Side-chain changes in an antibody Fv designed against a helix-turn-helix protein

The target is a helix-turn-helix domain-containing protein from Actinomycetes, or possibly one domain of it: MNSERLSGLGLEPVLTTSELAEYLGVHVQAIYDLRTDGRGPAGMRVGREIRYRVSDVIRWLDGIHESQAVPAFGGEA

The starting Fv, numbered sequentially along its heavy (H:) and light (L:) chains, is: VH: QVQLQQPGAELVKPGASVKVSCKASGYIPIVHVFYWVKQRPGQGLEWIGRINPILGIINYNQKFKGKATLTVDKSSSTAYMQLSSLTSEDSAVYYCAIMFMIGAIRNEYWGQGTSVTVSS VL: DIVMTQSQKFMSTSVGDRVSVTCKASQNINNYLAWYQQKPGQSPKALIYSATNRYSGVPDRFTGSGSGTDFTLTISNVQSEDLAEYFCQQSYSETETFGAGTKLELK

Here is the predicted structure of the unmutated complex.
Amino acid sequence: MNSERLSGLGLEPVLTTSELAEYLGVHVQAIYDLRTDGRGPAGMRVGREIRYRVSDVIRWLDGIHESQAVPAFGGEA
Amino acid sequence: QVQLQQPGAELVKPGASVKVSCKASGYIPIVHVFYWVKQRPGQGLEWIGRINPILGIINYNQKFKGKATLTVDKSSSTAYMQLSSLTSEDSAVYYCAIMFMIGAIRNEYWGQGTSVTVSS
Amino acid sequence: DIVMTQSQKFMSTSVGDRVSVTCKASQNINNYLAWYQQKPGQSPKALIYSATNRYSGVPDRFTGSGSGTDFTLTISNVQSEDLAEYFCQQSYSETETFGAGTKLELK
Repeated sequence: MNSERLSGLGLEPVLTTSELAEYLGVHVQAIYDLRTDGRGPAGMRVGREIRYRVSDVIRWLDGIHESQAVPAFGGEA
Repeated sequence: QVQLQQPGAELVKPGASVKVSCKASGYIPIVHVFYWVKQRPGQGLEWIGRINPILGIINYNQKFKGKATLTVDKSSSTAYMQLSSLTSEDSAVYYCAIMFMIGAIRNEYWGQGTSVTVSS
Repeated sequence: DIVMTQSQKFMSTSVGDRVSVTCKASQNINNYLAWYQQKPGQSPKALIYSATNRYSGVPDRFTGSGSGTDFTLTISNVQSEDLAEYFCQQSYSETETFGAGTKLELK
């Protein structure tokens, strides 16, 4: 299946735990800790591995952002 | 383009503390990290620690636990590093850096450095 | 702590040559390896992340390779502006560490 056909299917990108950790700027252990504490983004079990939909990560980040008093960053719209 | 502004120099006495600022300007995504690096004259780079403001996660090099304290003022996009109980070994240039992802593209920007001089 | 060893402190080369800067980790760090360039009197500049990925604006003559414990930064077609010190850095552990650096000198 080539990349053009996959794009036509509308498949959402998913992240590995290491990719999520890189995106968040944390170590992989922090992702595992968040998941263990029930404070992390929703994950999908694929075999023995966990994958994270980008949309679930964004929703999770939005939840953290909304639950905190949102400080005004100079560059944030 | 993101720019990081640090004070150019800090002259401090032994035993005192200093708080070095690192103000980020430009567009900065909500998810980002600041980190700090020490460089003594003619020496290599030594990683001090990093802080993830949205998650509240801070990691320190063990050598700097108790020496350095990292904080962020989210409202002004300013990272701070406080160095305590200063000695001559703390005289160095201190860099701040900011890292974030836009999509799959990693972005990293560095301040010009703050020269901290500890002298009696 | 993970020790990052850059076995050569100095390397001499000529414009147009190919040079390879090496970095060895004291344990497996997968691909959590970055390369930095620092010119005299300047702050470091990030060149490579995740062992092989160039940052935007980094010339394609800079190539990162390796994984696990052995990593290489290759500069093809060396230019005079490439005179700098090069550092590797691991981000595999919670305490990130730099190599001691390799100074590239032109003959």

All structures and effects on binding described here are computed, and none is measured in a laboratory.

The first step, H:L55->T, is predicted to be very harmful. In the starting design, which serves as the template, this CDR-H2 leucine lies against target L24 and W60, whereas the variant cannot be placed reliably on the target. Threonine is shorter and partly polar, and probably covers these hydrophobic residues poorly.

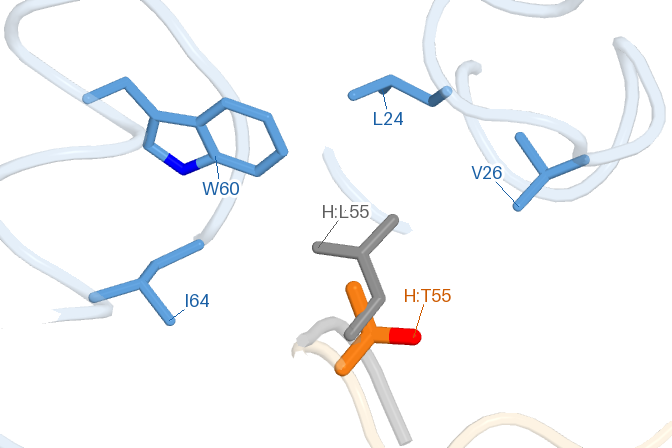
H:L55->T is overlaid on the template's pose near target L24, V26, W60 and I64, with the old side chain gray, the new one orange and target residues blue. Only one of the repeated predictions is pictured each time, with dashes for its possible hydrogen bonds; the discussion ignores those that don't recur across predictions.

The pair H:I57->Q + L:Y92->H ranks worse than the template. H:I57 only grazes target V26 and A30, and L:Y92 brushes target H27, yet replacing both leaves the binding mode uncertain. A polar amide may be a poor neighbor for valine and alanine, although the effects of the two changes cannot be separated.

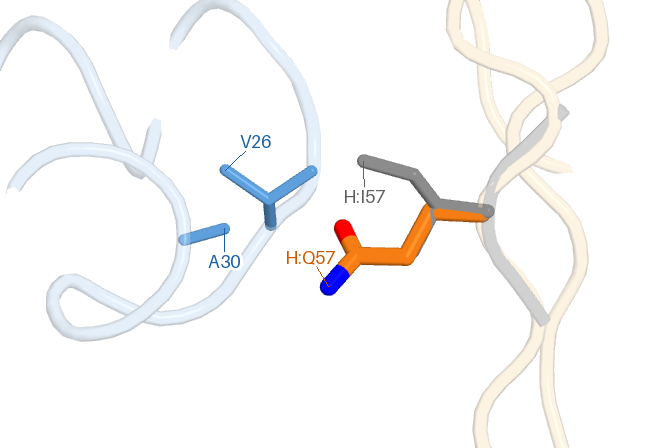
H:I57->Q is shown with target V26 and A30.

With L:E96->K, the Fv is expected to be a much weaker binder. This CDR-L3 glutamate has no consistent contact with the target, so the contacts do not explain why the lysine variant lacks a dependable pose. The charge reversal might disturb neighboring loops.

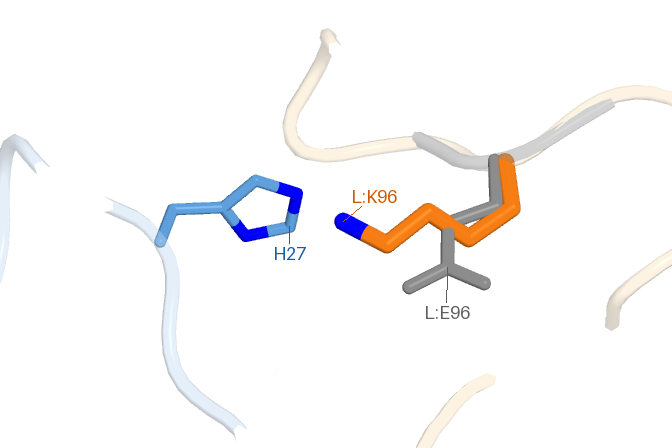
L:E96->K is overlaid on the template's pose near target H27.

H:I54->L + H:M101->F is predicted to be helpful and becomes the template. H:L54 keeps the isoleucine's contact with target I64, adds target H65, and forms a backbone hydrogen bond to target Q68. In CDR-H3, H:F101 rests on target E22 and Y23, where methionine meets only Y23. Elsewhere, L:S50 gains a hydrogen bond to target E22. The leucine's different branching and the broad phenyl ring may both improve the fit, but neither can be credited alone.

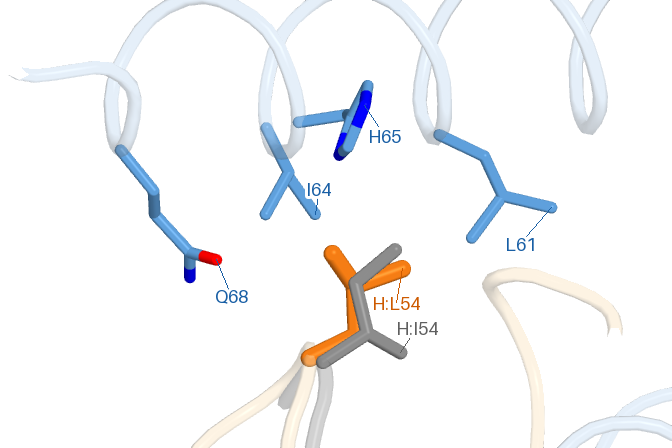
H:I54->L is shown with target L61, I64, H65 and Q68.

Against this new template, H:V33->L ranks far worse. The CDR-H1 valine sits on target G25, and with leucine no convincing complex emerges. Because glycine has no side chain, the binder here approaches the target backbone directly, and there is probably little room for an extra carbon.

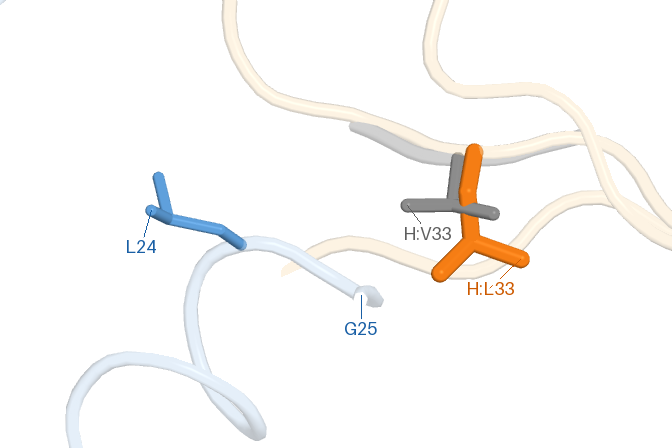
H:V33->L appears beside target L24 and G25.

The combination H:L54->F + H:F101->Y is predicted to be strongly harmful. The template's contacts at these positions, with target I64, H65 and Q68 and with target E22 and Y23, give way to an unresolved pose. The ring at H:54 may be too bulky, or the hydroxyl at H:101 may be hard to accommodate.

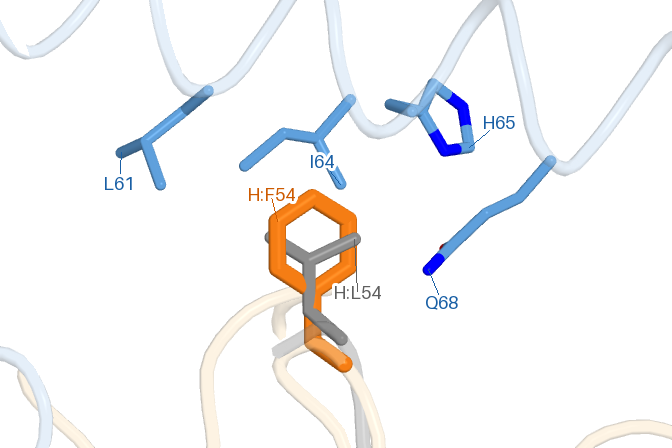
H:L54->F appears among target L61, I64, H65 and Q68.

A much weaker binder is expected from H:R106->N. In the template, this CDR-H3 arginine forms a salt bridge with target E22, while the variant has no well-defined placement. Asparagine is neutral and much shorter, which suggests that the charge, the reach or both matter here.

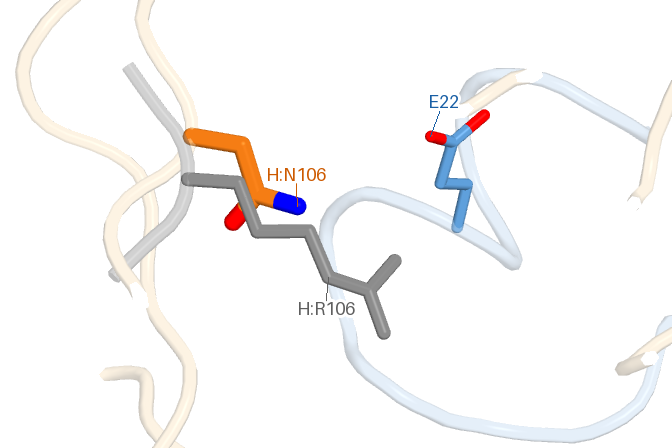
H:R106->N is shown with target E22.

H:A104->G, in the same loop, ranks far worse. The alanine makes no lasting target contact, so direct interactions do not account for the variant's uncertain pose. Glycine allows more backbone conformations and could loosen the loop that presents H:F101 and H:R106.

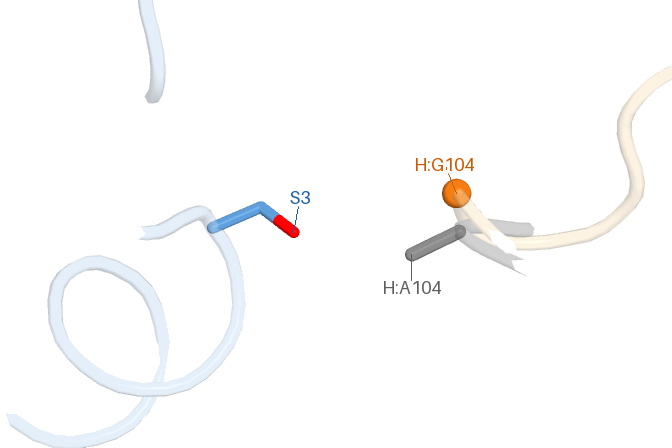
H:A104->G is overlaid on the template's pose, with target S3 drawn.

The change H:I57->F is predicted to be harmful. In the current template the isoleucine lies against target V26 and A30, and phenylalanine keeps both while also reaching target L34. The added contact does not explain the outcome. The rigid ring may fit awkwardly even though it touches more of the target.

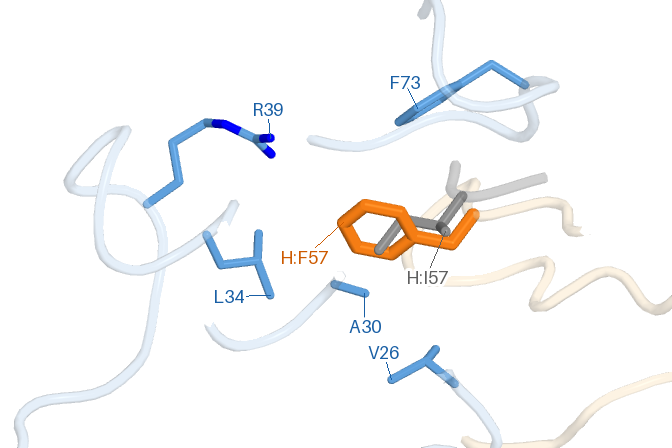
H:I57->F is shown with target V26, A30, L34, R39 and F73.

H:L55->F + H:F101->S is expected to give a far weaker binder. The step replaces the leucine on target L24 and W60 and the ring on target E22 and Y23, and the Fv can no longer be positioned with confidence. Crowding at the first site and lost hydrophobic surface at the second are both plausible causes.

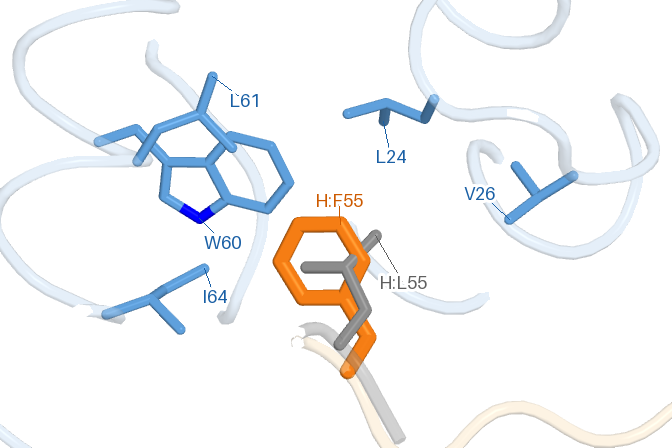
H:L55->F is overlaid on the template's pose among target L24, V26, W60, L61 and I64.

In CDR-H1, H:I30->T is predicted to be harmless, with no real gain, and the template keeps isoleucine. Both side chains lean on target H65. That contact apparently does not require a fully hydrophobic partner, consistent with the polar character of histidine.

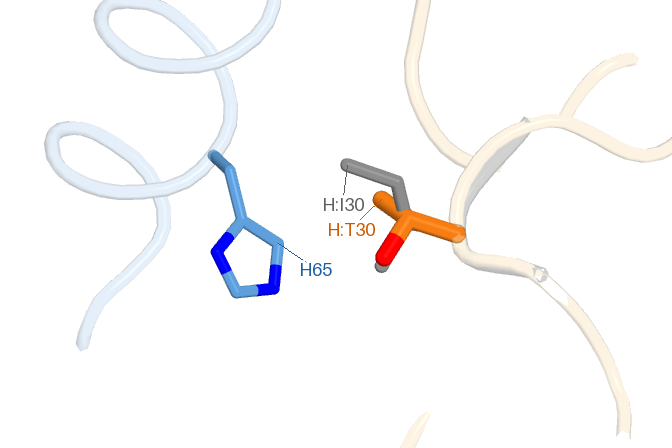
H:I30->T appears beside target H65.

The next step, H:N52->Q, ranks better and is carried forward. Both amides hydrogen-bond to the backbone of target L24, but glutamine also touches target V26, a contact that asparagine makes in the starting design and lacks in the current template. The extra methylene seems to let one side chain serve both purposes. The improvement comes even though H:L55 loses its contact with target L24.

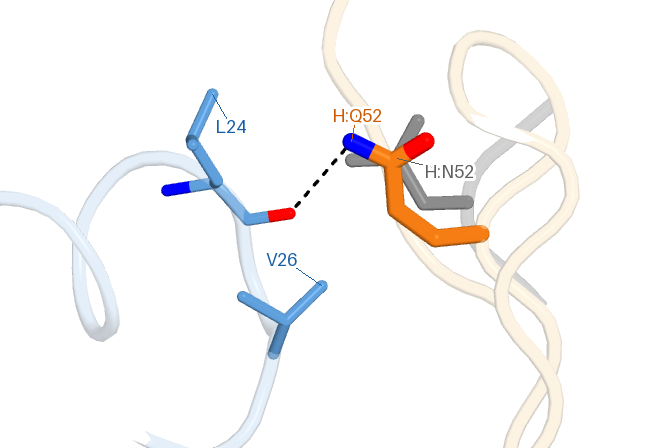
H:N52->Q is shown with target L24 and V26.

H:F101->I ranks about level with the updated template, which retains phenylalanine. Isoleucine covers the same target residues, E22 and Y23. Meanwhile H:L55 regains target L24, L:E94 picks up target Q29, and L:S50 loses its hydrogen bond to target E22. An aromatic ring thus appears dispensable if another substantial hydrophobic side chain takes its place.

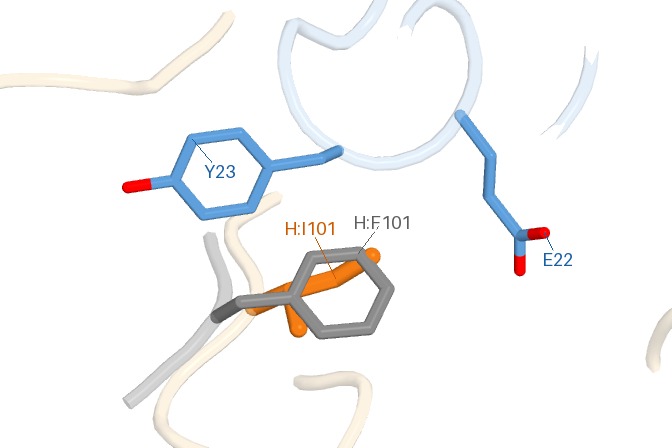
H:F101->I appears beside target E22 and Y23.

Substituting H:R106->G is predicted to do great harm. The salt bridge to target E22 disappears, glycine makes no stable contact of its own, and the Fv shifts on the target. Together with the asparagine result, this suggests that the arginine helps anchor the binder's orientation.

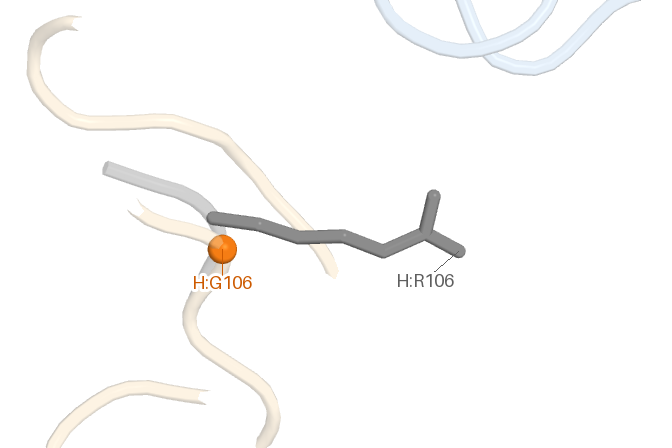
H:R106->G is shown with the template laid onto the variant's pose and no target residue near enough to draw.

In CDR-L3, L:Y92->F is expected to bind about as well as the template and is not adopted. With either residue there is a backbone hydrogen bond to target H27. That bond does not need the tyrosine hydroxyl, which probably explains why removing it matters little.

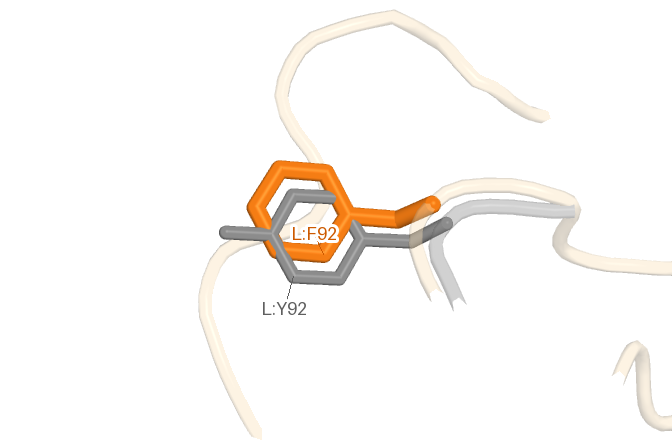
L:Y92->F is shown with no target residue near enough to draw.

The ranking is essentially unchanged by H:I30->V, so isoleucine stays. Valine maintains the contact with target H65, just as threonine does. All three residues are beta-branched, and the extra carbon of isoleucine seems to contribute little.

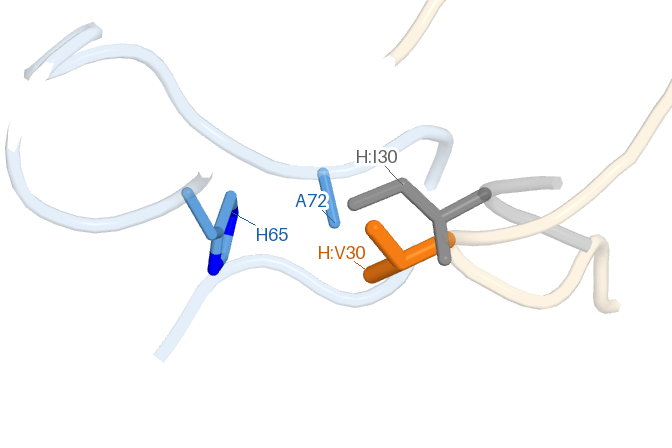
H:I30->V is shown with target H65 and A72.

H:V31->G + H:F101->R ranks far worse than the template. H:V31 normally nestles against target Y23, L24 and L61, and H:F101 against target E22 and Y23, but the variant yields no trustworthy pose. Glycine removes a hydrophobic side chain, and arginine puts a charge where nonpolar residues fit. Either could be responsible, and any attraction to target E22 is evidently not enough to compensate.

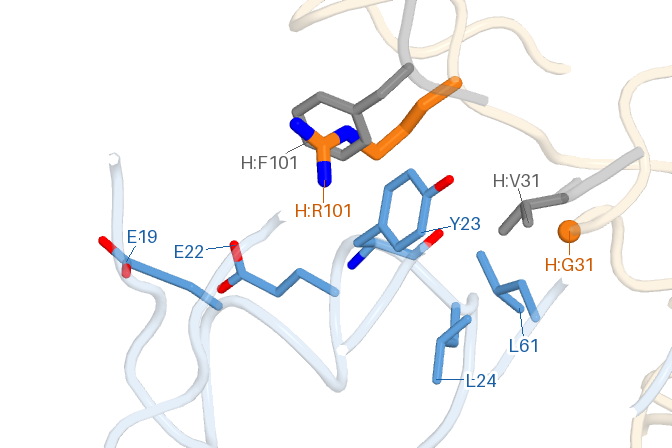
H:V31->G + H:F101->R is shown with target E19, E22, Y23, L24 and L61.

With H:V33->T, the Fv is expected to be a stronger binder, and the change enters the template. Threonine preserves the valine's contact with target G25 and adds hydrogen bonds to the backbone of target L24 and G25. It is close to valine in shape, so it probably fits a space too tight for leucine while offering a hydroxyl to the target's peptide groups.

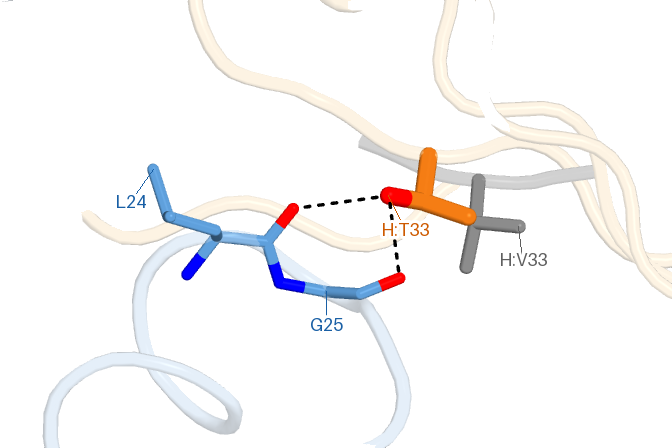
H:V33->T appears beside target L24 and G25.

The best design overall carries H:V33->T + H:N52->Q + H:I54->L + H:M101->F. It ranks far better than the starting Fv, and its interface is predicted with confidence.

Its sequence is: VH: QVQLQQPGAELVKPGASVKVSCKASGYIPIVHTFYWVKQRPGQGLEWIGRIQPLLGIINYNQKFKGKATLTVDKSSSTAYMQLSSLTSEDSAVYYCAIMFFIGAIRNEYWGQGTSVTVSS VL: DIVMTQSQKFMSTSVGDRVSVTCKASQNINNYLAWYQQKPGQSPKALIYSATNRYSGVPDRFTGSGSGTDFTLTISNVQSEDLAEYFCQQSYSETETFGAGTKLELK

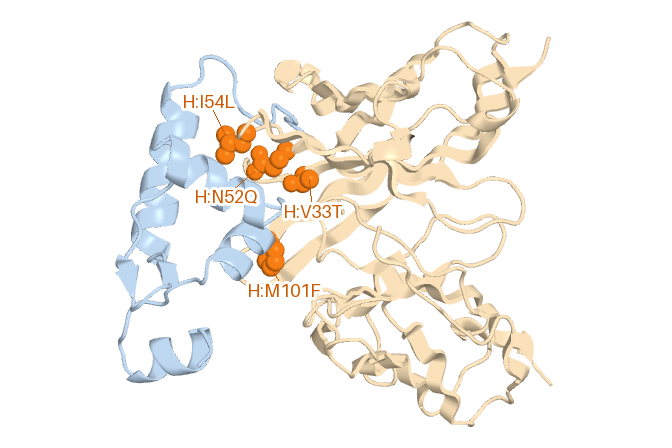
The final complex is shown with the target pale blue, the binder pale orange and the side chains that differ from the start as orange spheres.

The predictions favor a binder that combines closely fitted hydrophobic side chains with a few precise polar contacts, mostly from the heavy chain. The hydrophobic part consists of valine at H:31 against target Y23, L24 and L61, leucines at H:54 and H:55 against target I64 and W60 respectively, isoleucine at H:57 against target V26 and A30, and phenylalanine or isoleucine at H:101 against target E22 and Y23. The preferences at H:31 and H:54 rest only on paired changes. For the polar part, the predictions favor threonine at H:33 and glutamine at H:52, which bond to the target backbone around L24 and G25, and arginine at H:106 opposite target E22. H:R50, L:Y49 and L:E94 also touch the target but remain untested.

There is predicted latitude at H:30, which accepts isoleucine, valine or threonine, and at L:92, which accepts tyrosine or phenylalanine. The predictions argue against added bulk at H:33 or H:57, a small polar residue at H:55, and loss of the arginine at H:106. They also disfavor glycine at H:104 and lysine at L:96, even though the original residues there make no steady contact with the target.